# Tuning a nanobody against ribosomal RNA large subunit methyltransferase H

Our target is this methyltransferase from Bacteroidota: MKIILLLVGKTEFPWVRSGIELYEERLKHYVSYQRIEIQELKATSSLTRQQIKEREGDAIMKYLKPNDELILMDERGEEFTSERFASQIEKKSIHGTKNVVFAIGGAYGFSDDIYKRANEKISLSKMTFSHQMVRVIFLEQLYRAYTIIKGEPYHHK

Our starting binder is a nanobody: QVQLVESGGGLVQAGDSLRLSCAASGLTGTIIFMGWFRQAPGREREFVASIYLEEGKTYGTDSVKGRFAISRDNAKNTMYLQMNSLKPEDTAVYYCAALAWSASSGYGLYWGQGTQVTVSS

Computed backbone of the complex, before any changes:
Amino acid sequence: MKIILLLVGKTEFPWVRSGIELYEERLKHYVSYQRIEIQELKATSSLTRQQIKEREGDAIMKYLKPNDELILMDERGEEFTSERFASQIEKKSIHGTKNVVFAIGGAYGFSDDIYKRANEKISLSKMTFSHQMVRVIFLEQLYRAYTIIKGEPYHHK
Amino acid sequence: QVQLVESGGGLVQAGDSLRLSCAASGLTGTIIFMGWFRQAPGREREFVASIYLEEGKTYGTDSVKGRFAISRDNAKNTMYLQMNSLKPEDTAVYYCAALAWSASSGYGLYWGQGTQVTVSS
Repeated sequence: MKIILLLVGKTEFPWVRSGIELYEERLKHYVSYQRIEIQELKATSSLTRQQIKEREGDAIMKYLKPNDELILMDERGEEFTSERFASQIEKKSIHGTKNVVFAIGGAYGFSDDIYKRANEKISLSKMTFSHQMVRVIFLEQLYRAYTIIKGEPYHHK
Repeated sequence: QVQLVESGGGLVQAGDSLRLSCAASGLTGTIIFMGWFRQAPGREREFVASIYLEEGKTYGTDSVKGRFAISRDNAKNTMYLQMNSLKPEDTAVYYCAALAWSASSGYGLYWGQGTQVTVSS
């Protein structure tokens, strides 16, 4: 199984990049993993928020194969424990899912077409975080999930 | 609940050293990241230095590399910023921040109230 983290916008802050690289280095021991950063569109006098979401959605769609499982990081998504997240990842691997794509949207969220394409929506927290900080939070949670799956001593820290 | 309290700020002369402390209390989970940020009058808050708990990996912004060192005392849940060779440009309010996780509340990003550092020429 391959996990793809698909991000709208580049990682801008050095301390965010440092955290991403830390957990990506740990993840490569457990799973085939790739990060894709899509160029974000900037709001201008000629682009509405809706138009930005639609164009970003089109760009996301280009990275998706028909059978890819698309999971959106969305504050309206279902919250679950680290144990449940680990169980869901292990279940997908056992059932032979080839590609699982986790998407973190841009500042304005996802287009309607992306919501229609999505297989699942999950939330890491009810608290609002910047889209930059959510990247580190997701990767820490994914690493934590693999330590739970493998029975390794991390989760109880 | 979770509180971050900075201390160690003050008025010093250029070339002096200061050691800032950030004491975390009320934390019921795992600290993932701790960092120092600063804000000079009329400027946006900027990153200074950080430490990630699991590896003790540190990072400092270019303007402070070689002069500032971040460290942590895990037993006291306290982070330090050793500031050497201080310059007038280092004058700012210094804030500590922490990203933490707990099973009961999930992730949280916490900020202290700040401590003033003033470097006179």

The site is largely helical. On the target, Trp15, Leu22, Phe129, Met133 and Ile137 offer nonpolar surface, while Arg26, Glu140, Gln141 and Arg144 offer polar partners.

Every structure and binding effect here is computed, not measured. Numbering runs sequentially along each chain, with no antibody scheme. Each step alters binder residues in the best design so far, which we call the reference.

## Glycine, tyrosine, glutamate and aspartate in place of Ile32, Phe33, Tyr107 and Gly108

Ile32 touches target Tyr23 and Glu140, Phe33 meets Trp15, Tyr107 hydrogen-bonds to Glu140 and Gln141, and Gly108 grazes Phe129. The variant is predicted to bind far less strongly than the reference. No reliable pose emerges. New acids near target Glu140 may be repelled, but we cannot separate the substitutions.

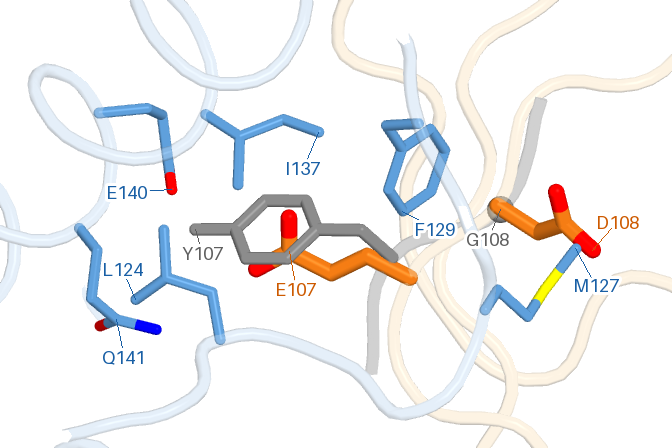
Glu107 and Asp108 overlaid on the earlier pose near target Phe129 and Glu140, with old side chains gray, new ones orange and target residues blue. Here and below, any dashes link polar atoms that lie close in one sampled model; the text counts only contacts that most of the models share.

## Phenylalanine in place of Trp101

Trp101, in CDR3, rests against target Arg144. So, variant versus reference: the variant is predicted to bind tighter, and we keep it. Phe101 holds that contact, though binder Leu99 loses target Met133. A smaller ring apparently suffices, but the contacts leave the gain unexplained.

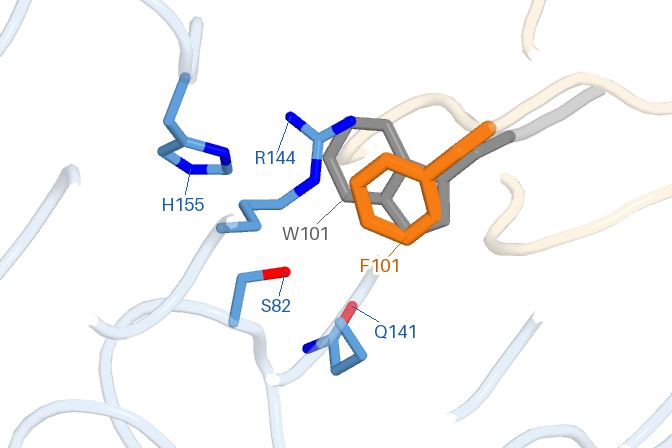
Phenylalanine in place of Trp101, near target Gln141 and Arg144.

## Phenylalanine in place of Glu55

Glu55, in CDR2, touches target Leu22 and forms a salt bridge with Arg26. With phenylalanine in place, predicted binding is much stronger, and this becomes the reference.

The ring lies against both residues, although binder positions 54 and 55 each lose their salt bridge to Arg26. Binder Tyr52 and Leu99 pick up target Val136 and Met133, respectively. Covering leucine and the arginine's hydrocarbon stem probably pays better here than pairing charges, for which water competes.

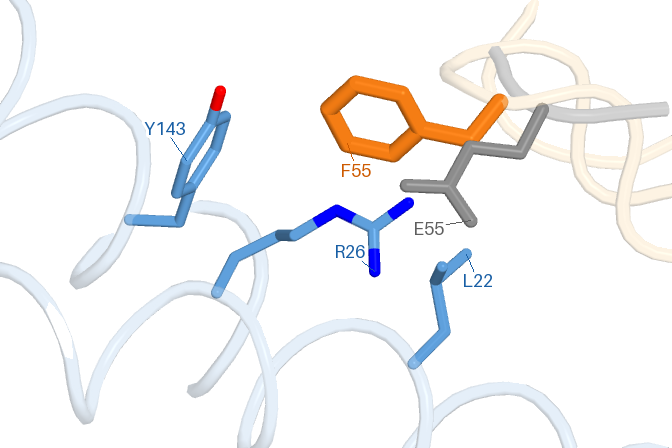
Phenylalanine in place of Glu55, near target Leu22 and Arg26.

## Tryptophan in place of Tyr52

Tyr52, in CDR2, hydrogen-bonds to the backbone of target Trp15 and covers Ser18, Gly19, Leu22, Tyr23 and Val136. The substitution is expected to leave the nanobody about as able to bind, so the reference stays. Tryptophan covers similar surface and bonds to target Ser18 instead, plausibly an even trade.

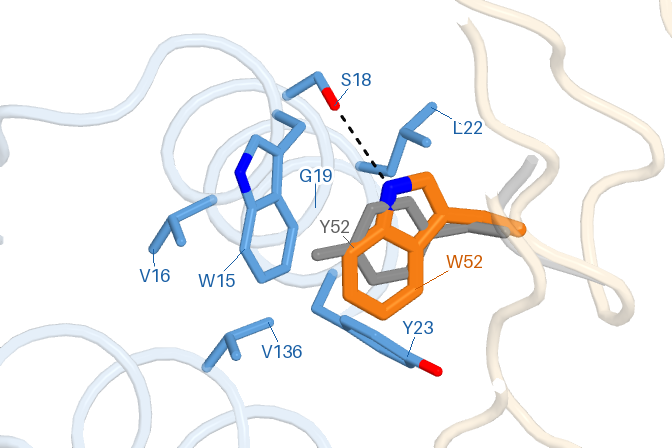
Tryptophan in place of Tyr52, near target Trp15, Ser18 and Leu22.

## Leucine in place of Glu54

Glu54, in CDR2, leans on target Tyr154. The modeled complex suggests that leucine hardly changes binding, and we leave it behind. It reaches target Leu22, Tyr23 and Tyr143, but binder Phe55 loses Leu22, so the gains and losses may cancel.

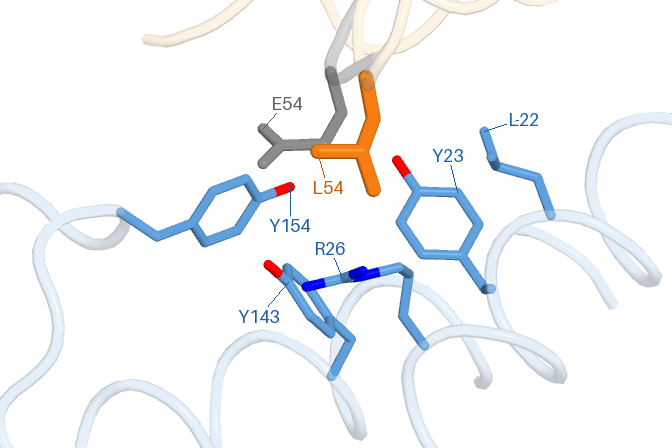
Leucine in place of Glu54, near target Leu22, Tyr143 and Tyr154.

## Glycine in place of Tyr52

This step returns to the tyrosine lying across target Gly19 and Leu22. The computed outcome is a large loss of binding, and we keep tyrosine. The variant has no dependable pose. Since tryptophan is tolerated, this position probably needs bulk, which glycine cannot supply.

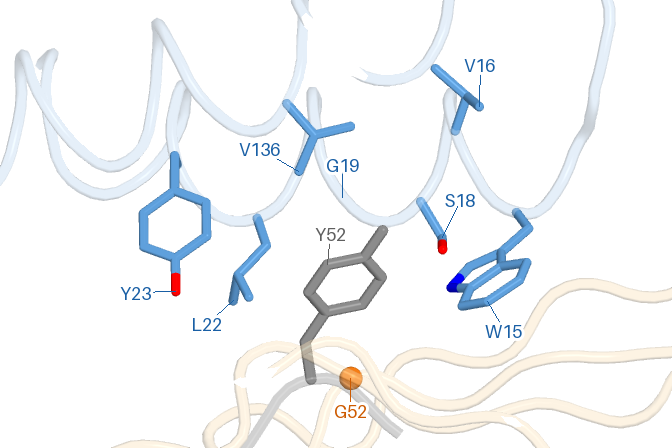
Glycine in place of Tyr52, near target Gly19, Leu22 and Val136.

## Phenylalanine in place of Tyr52, Tyr59, Leu99 and Tyr107

Tyr52 and Tyr107 supply hydrogen bonds, Tyr59 touches target Pro14, and Leu99 meets Met133 and Ile137. The variant is predicted to bind far less strongly, and we drop it. Phe52 and Phe107 retain some packing without their hydrogen bonds, while Phe59 loses Pro14 and Phe99 loses Ile137. The missing hydroxyls are plausible causes, though none is tested alone.

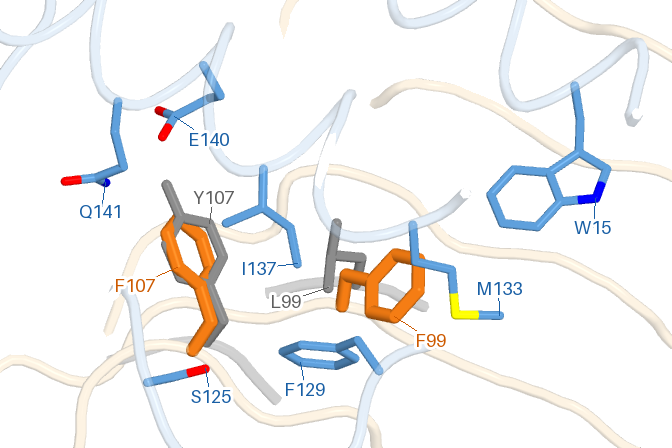
Phenylalanine in place of Tyr107 and Leu99, near target Met133, Ile137 and Glu140.

## Valine in place of Ala103

Ala103, in CDR3, touches the target's last residue, Lys157. Variant versus reference: predicted binding is about the same, so alanine stays. Valine only brushes target His155, His156 and Lys157, apparently finding no pocket to fill.

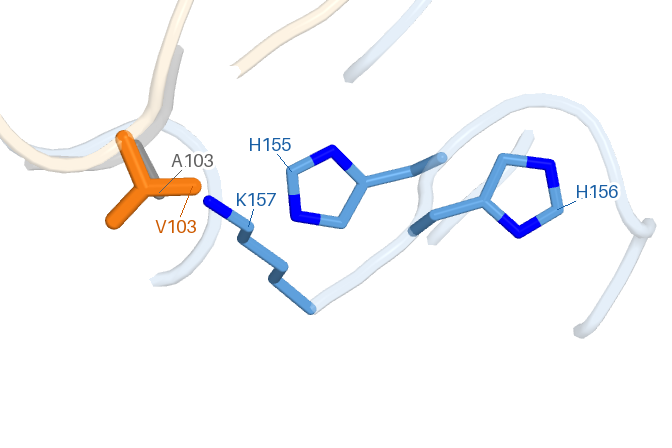
Valine in place of Ala103, near target His155, His156 and Lys157.

## Lysine in place of Leu99

Leu99, in CDR3, sits against target Met133 and Ile137. With lysine in place, predicted binding is far weaker, so leucine stays. The variant cannot be placed with confidence. Burying a charge against these oily side chains is probably too costly.

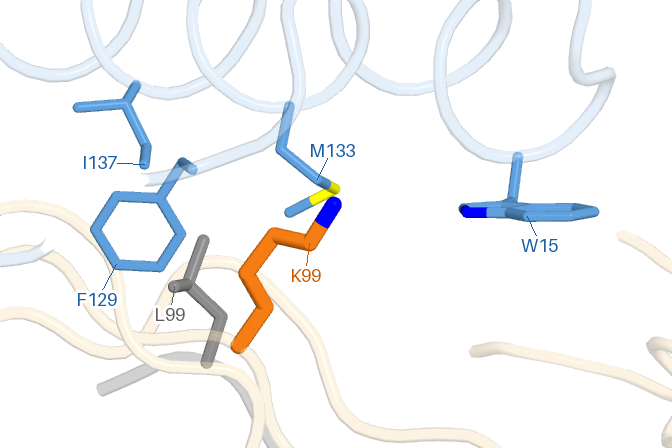
Lysine in place of Leu99, overlaid on the earlier pose near target Met133 and Ile137.

## Proline in place of Ala103

We return to the alanine beside target Lys157. Proline is expected to leave the nanobody about as able to bind, and the reference stands. The contact survives, and together with the valine result, this suggests a tolerant position.

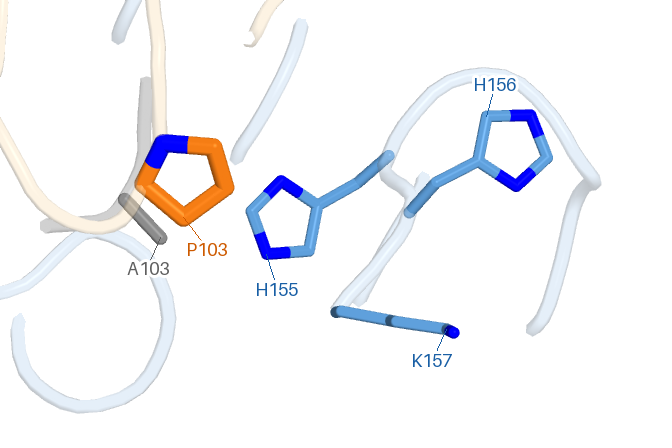
Proline in place of Ala103, near target His156 and Lys157.

## Threonine in place of Ile32

Ile32, in CDR1, presses against target Glu140. The modeled complex suggests that threonine greatly loosens binding, so we retain isoleucine.

Threonine adds hydrogen bonds to target Glu140 and Arg144, yet binder Tyr52 loses its backbone bond to Trp15, and Leu99 loses Met133. Perhaps the new bonds fail to repay the cost of shedding water, or shift the binder's seating.

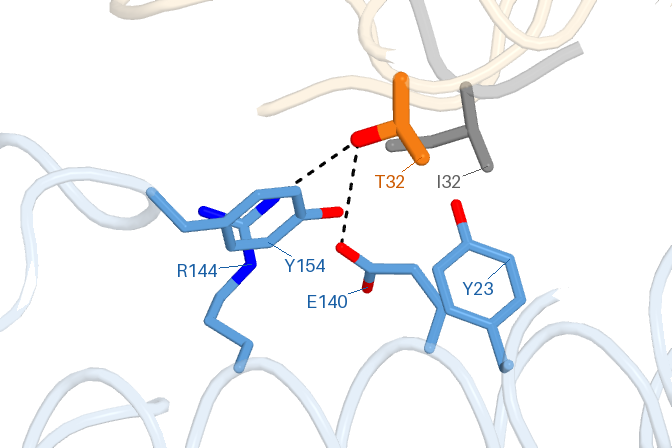
Threonine in place of Ile32, near target Glu140 and Arg144.

## Aspartate in place of Phe33

Phe33, in CDR1, joins binder framework residues Phe37 and Phe47 around target Trp15. The computed outcome is a large loss of binding, and phenylalanine stays. No convincing pose remains, probably because a small, charged side chain disrupts this aromatic cluster.

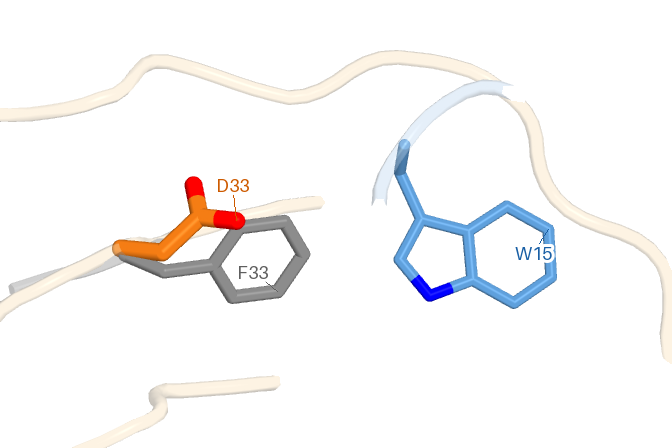
Aspartate in place of Phe33, overlaid on the earlier pose beside target Trp15.

## Asparagine, tryptophan, valine and leucine in place of Thr28, Tyr52, Leu53 and Glu54

Thr28 and Leu53 make no lasting contact, Tyr52 bonds to target Trp15, and Glu54 touches Tyr154. The variant is predicted to bind more strongly than the reference, and we carry all four forward.

Trp52 now hydrogen-bonds to both target Ser18 and the Trp15 backbone, while Leu54 meets Tyr143 and Tyr154. Binder Thr30 gains a hydrogen bond to target Arg144 and packing against Tyr154. Tryptophan and leucine each change little alone, so they may cooperate, or the other substitutions may reshape the loops.

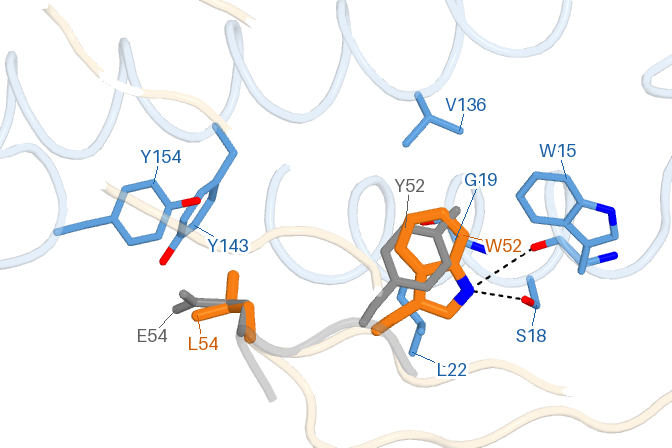
Tryptophan and leucine in place of Tyr52 and Glu54, near target Trp15, Ser18 and Tyr143.

## Leucine, alanine, phenylalanine and methionine in place of Ile32, Ser50, Tyr107 and Leu109

Ile32 touches target Tyr23 and Glu140, Ser50 grazes Trp15, Tyr107 bonds to Glu140 and Gln141, and Leu109 meets Phe129. So, variant versus reference: predicted binding is weaker, and we move on without it. Leu32 loses Tyr23, Met109 only skims Phe129, and Phe107 keeps most packing but no hydrogen bonds. Any of these could contribute.

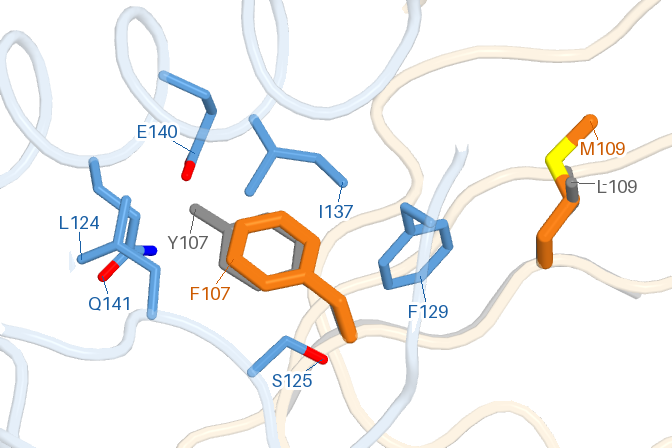
Phenylalanine and methionine in place of Tyr107 and Leu109, near target Phe129 and Glu140.

## Aspartate in place of Thr30

Thr30, in CDR1, hydrogen-bonds to target Arg144 and touches Tyr154. With aspartate in place, predicted binding is about the same, so threonine stays. A salt bridge to Arg144 replaces both contacts, apparently a fair exchange.

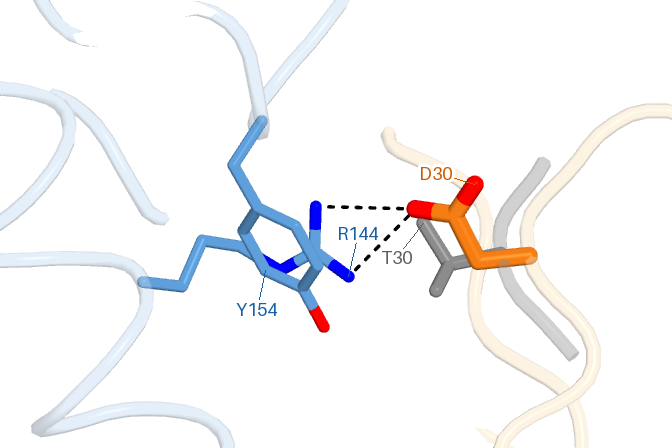
Aspartate in place of Thr30, near target Arg144 and Tyr154.

## Valine, aspartate, serine and serine in place of Ile32, Lys57, Tyr59 and Gly108

Ile32 meets target Tyr23 and Glu140, Lys57 touches Leu22, Tyr59 covers Pro14 and Trp15, and Gly108 grazes Phe129. This step is expected to leave the nanobody less able to bind, and we discard it. Val32 and Ser59 scarcely reach the target, and binder Thr30 loses its contacts. Reduced packing is a likely explanation.

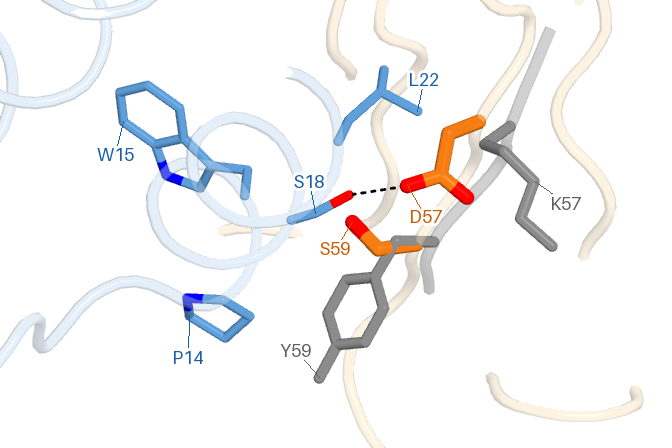
Serine and aspartate in place of Tyr59 and Lys57, near target Pro14, Trp15 and Leu22.

## Asparagine, isoleucine, phenylalanine and glycine in place of Leu54, Tyr59, Leu99 and Tyr107

Leu54 touches target Tyr143 and Tyr154, Tyr59 covers Pro14 and Trp15, Leu99 meets Met133 and Ile137, and Tyr107 bonds to Glu140 and Gln141. The modeled complex suggests much looser binding, so the reference holds. Asn54 bonds to target Tyr154 and Phe99 adds Phe129, but Ile59 shifts to Ser18 and Gly107 loses nearly all contact. The missing tyrosines may dominate, though this step cannot prove it.

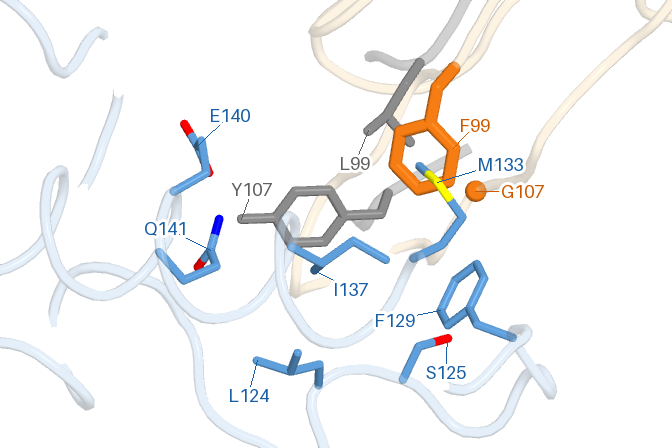
Glycine and phenylalanine in place of Tyr107 and Leu99, near target Phe129, Ile137 and Gln141.

## The resulting design and what the target wants

The best design, predicted to bind far better than the start, is: QVQLVESGGGLVQAGDSLRLSCAASGLNGTIIFMGWFRQAPGREREFVASIWVLFGKTYGTDSVKGRFAISRDNAKNTMYLQMNSLKPEDTAVYYCAALAFSASSGYGLYWGQGTQVTVSS

It carries Asn28, Trp52, Val53, Leu54, Phe55 and Phe101, and its interface is modeled with confidence.

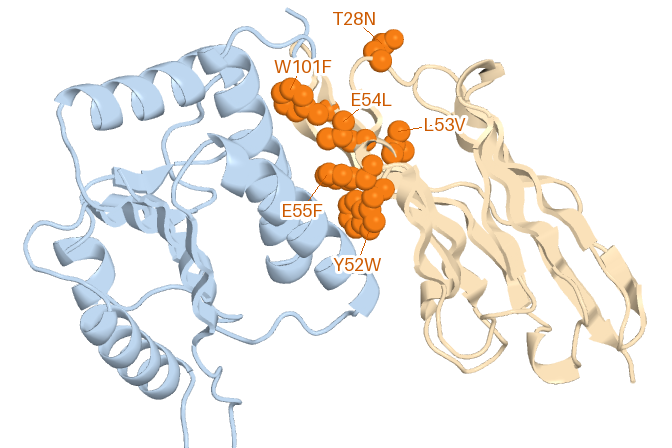
The final complex, target pale blue and binder pale orange, with side chains changed from the start as orange spheres.

The predictions favor aromatic residues around target Trp15, notably binder Phe33, and a large ring capable of hydrogen bonding at binder position 52. They favor nonpolar packing from binder Ile32 and Leu99, and phenylalanines at 55 and 101 against the target's arginines. Binder Tyr107 and Tyr59 also look worth keeping, although that evidence comes only from combined substitutions.

Binder positions 30 and 103 tolerate the changes tried. The predictions argue against aspartate at 33, lysine at 99, glycine at 52 and threonine at 32: preserve the nonpolar fit before adding polar contacts.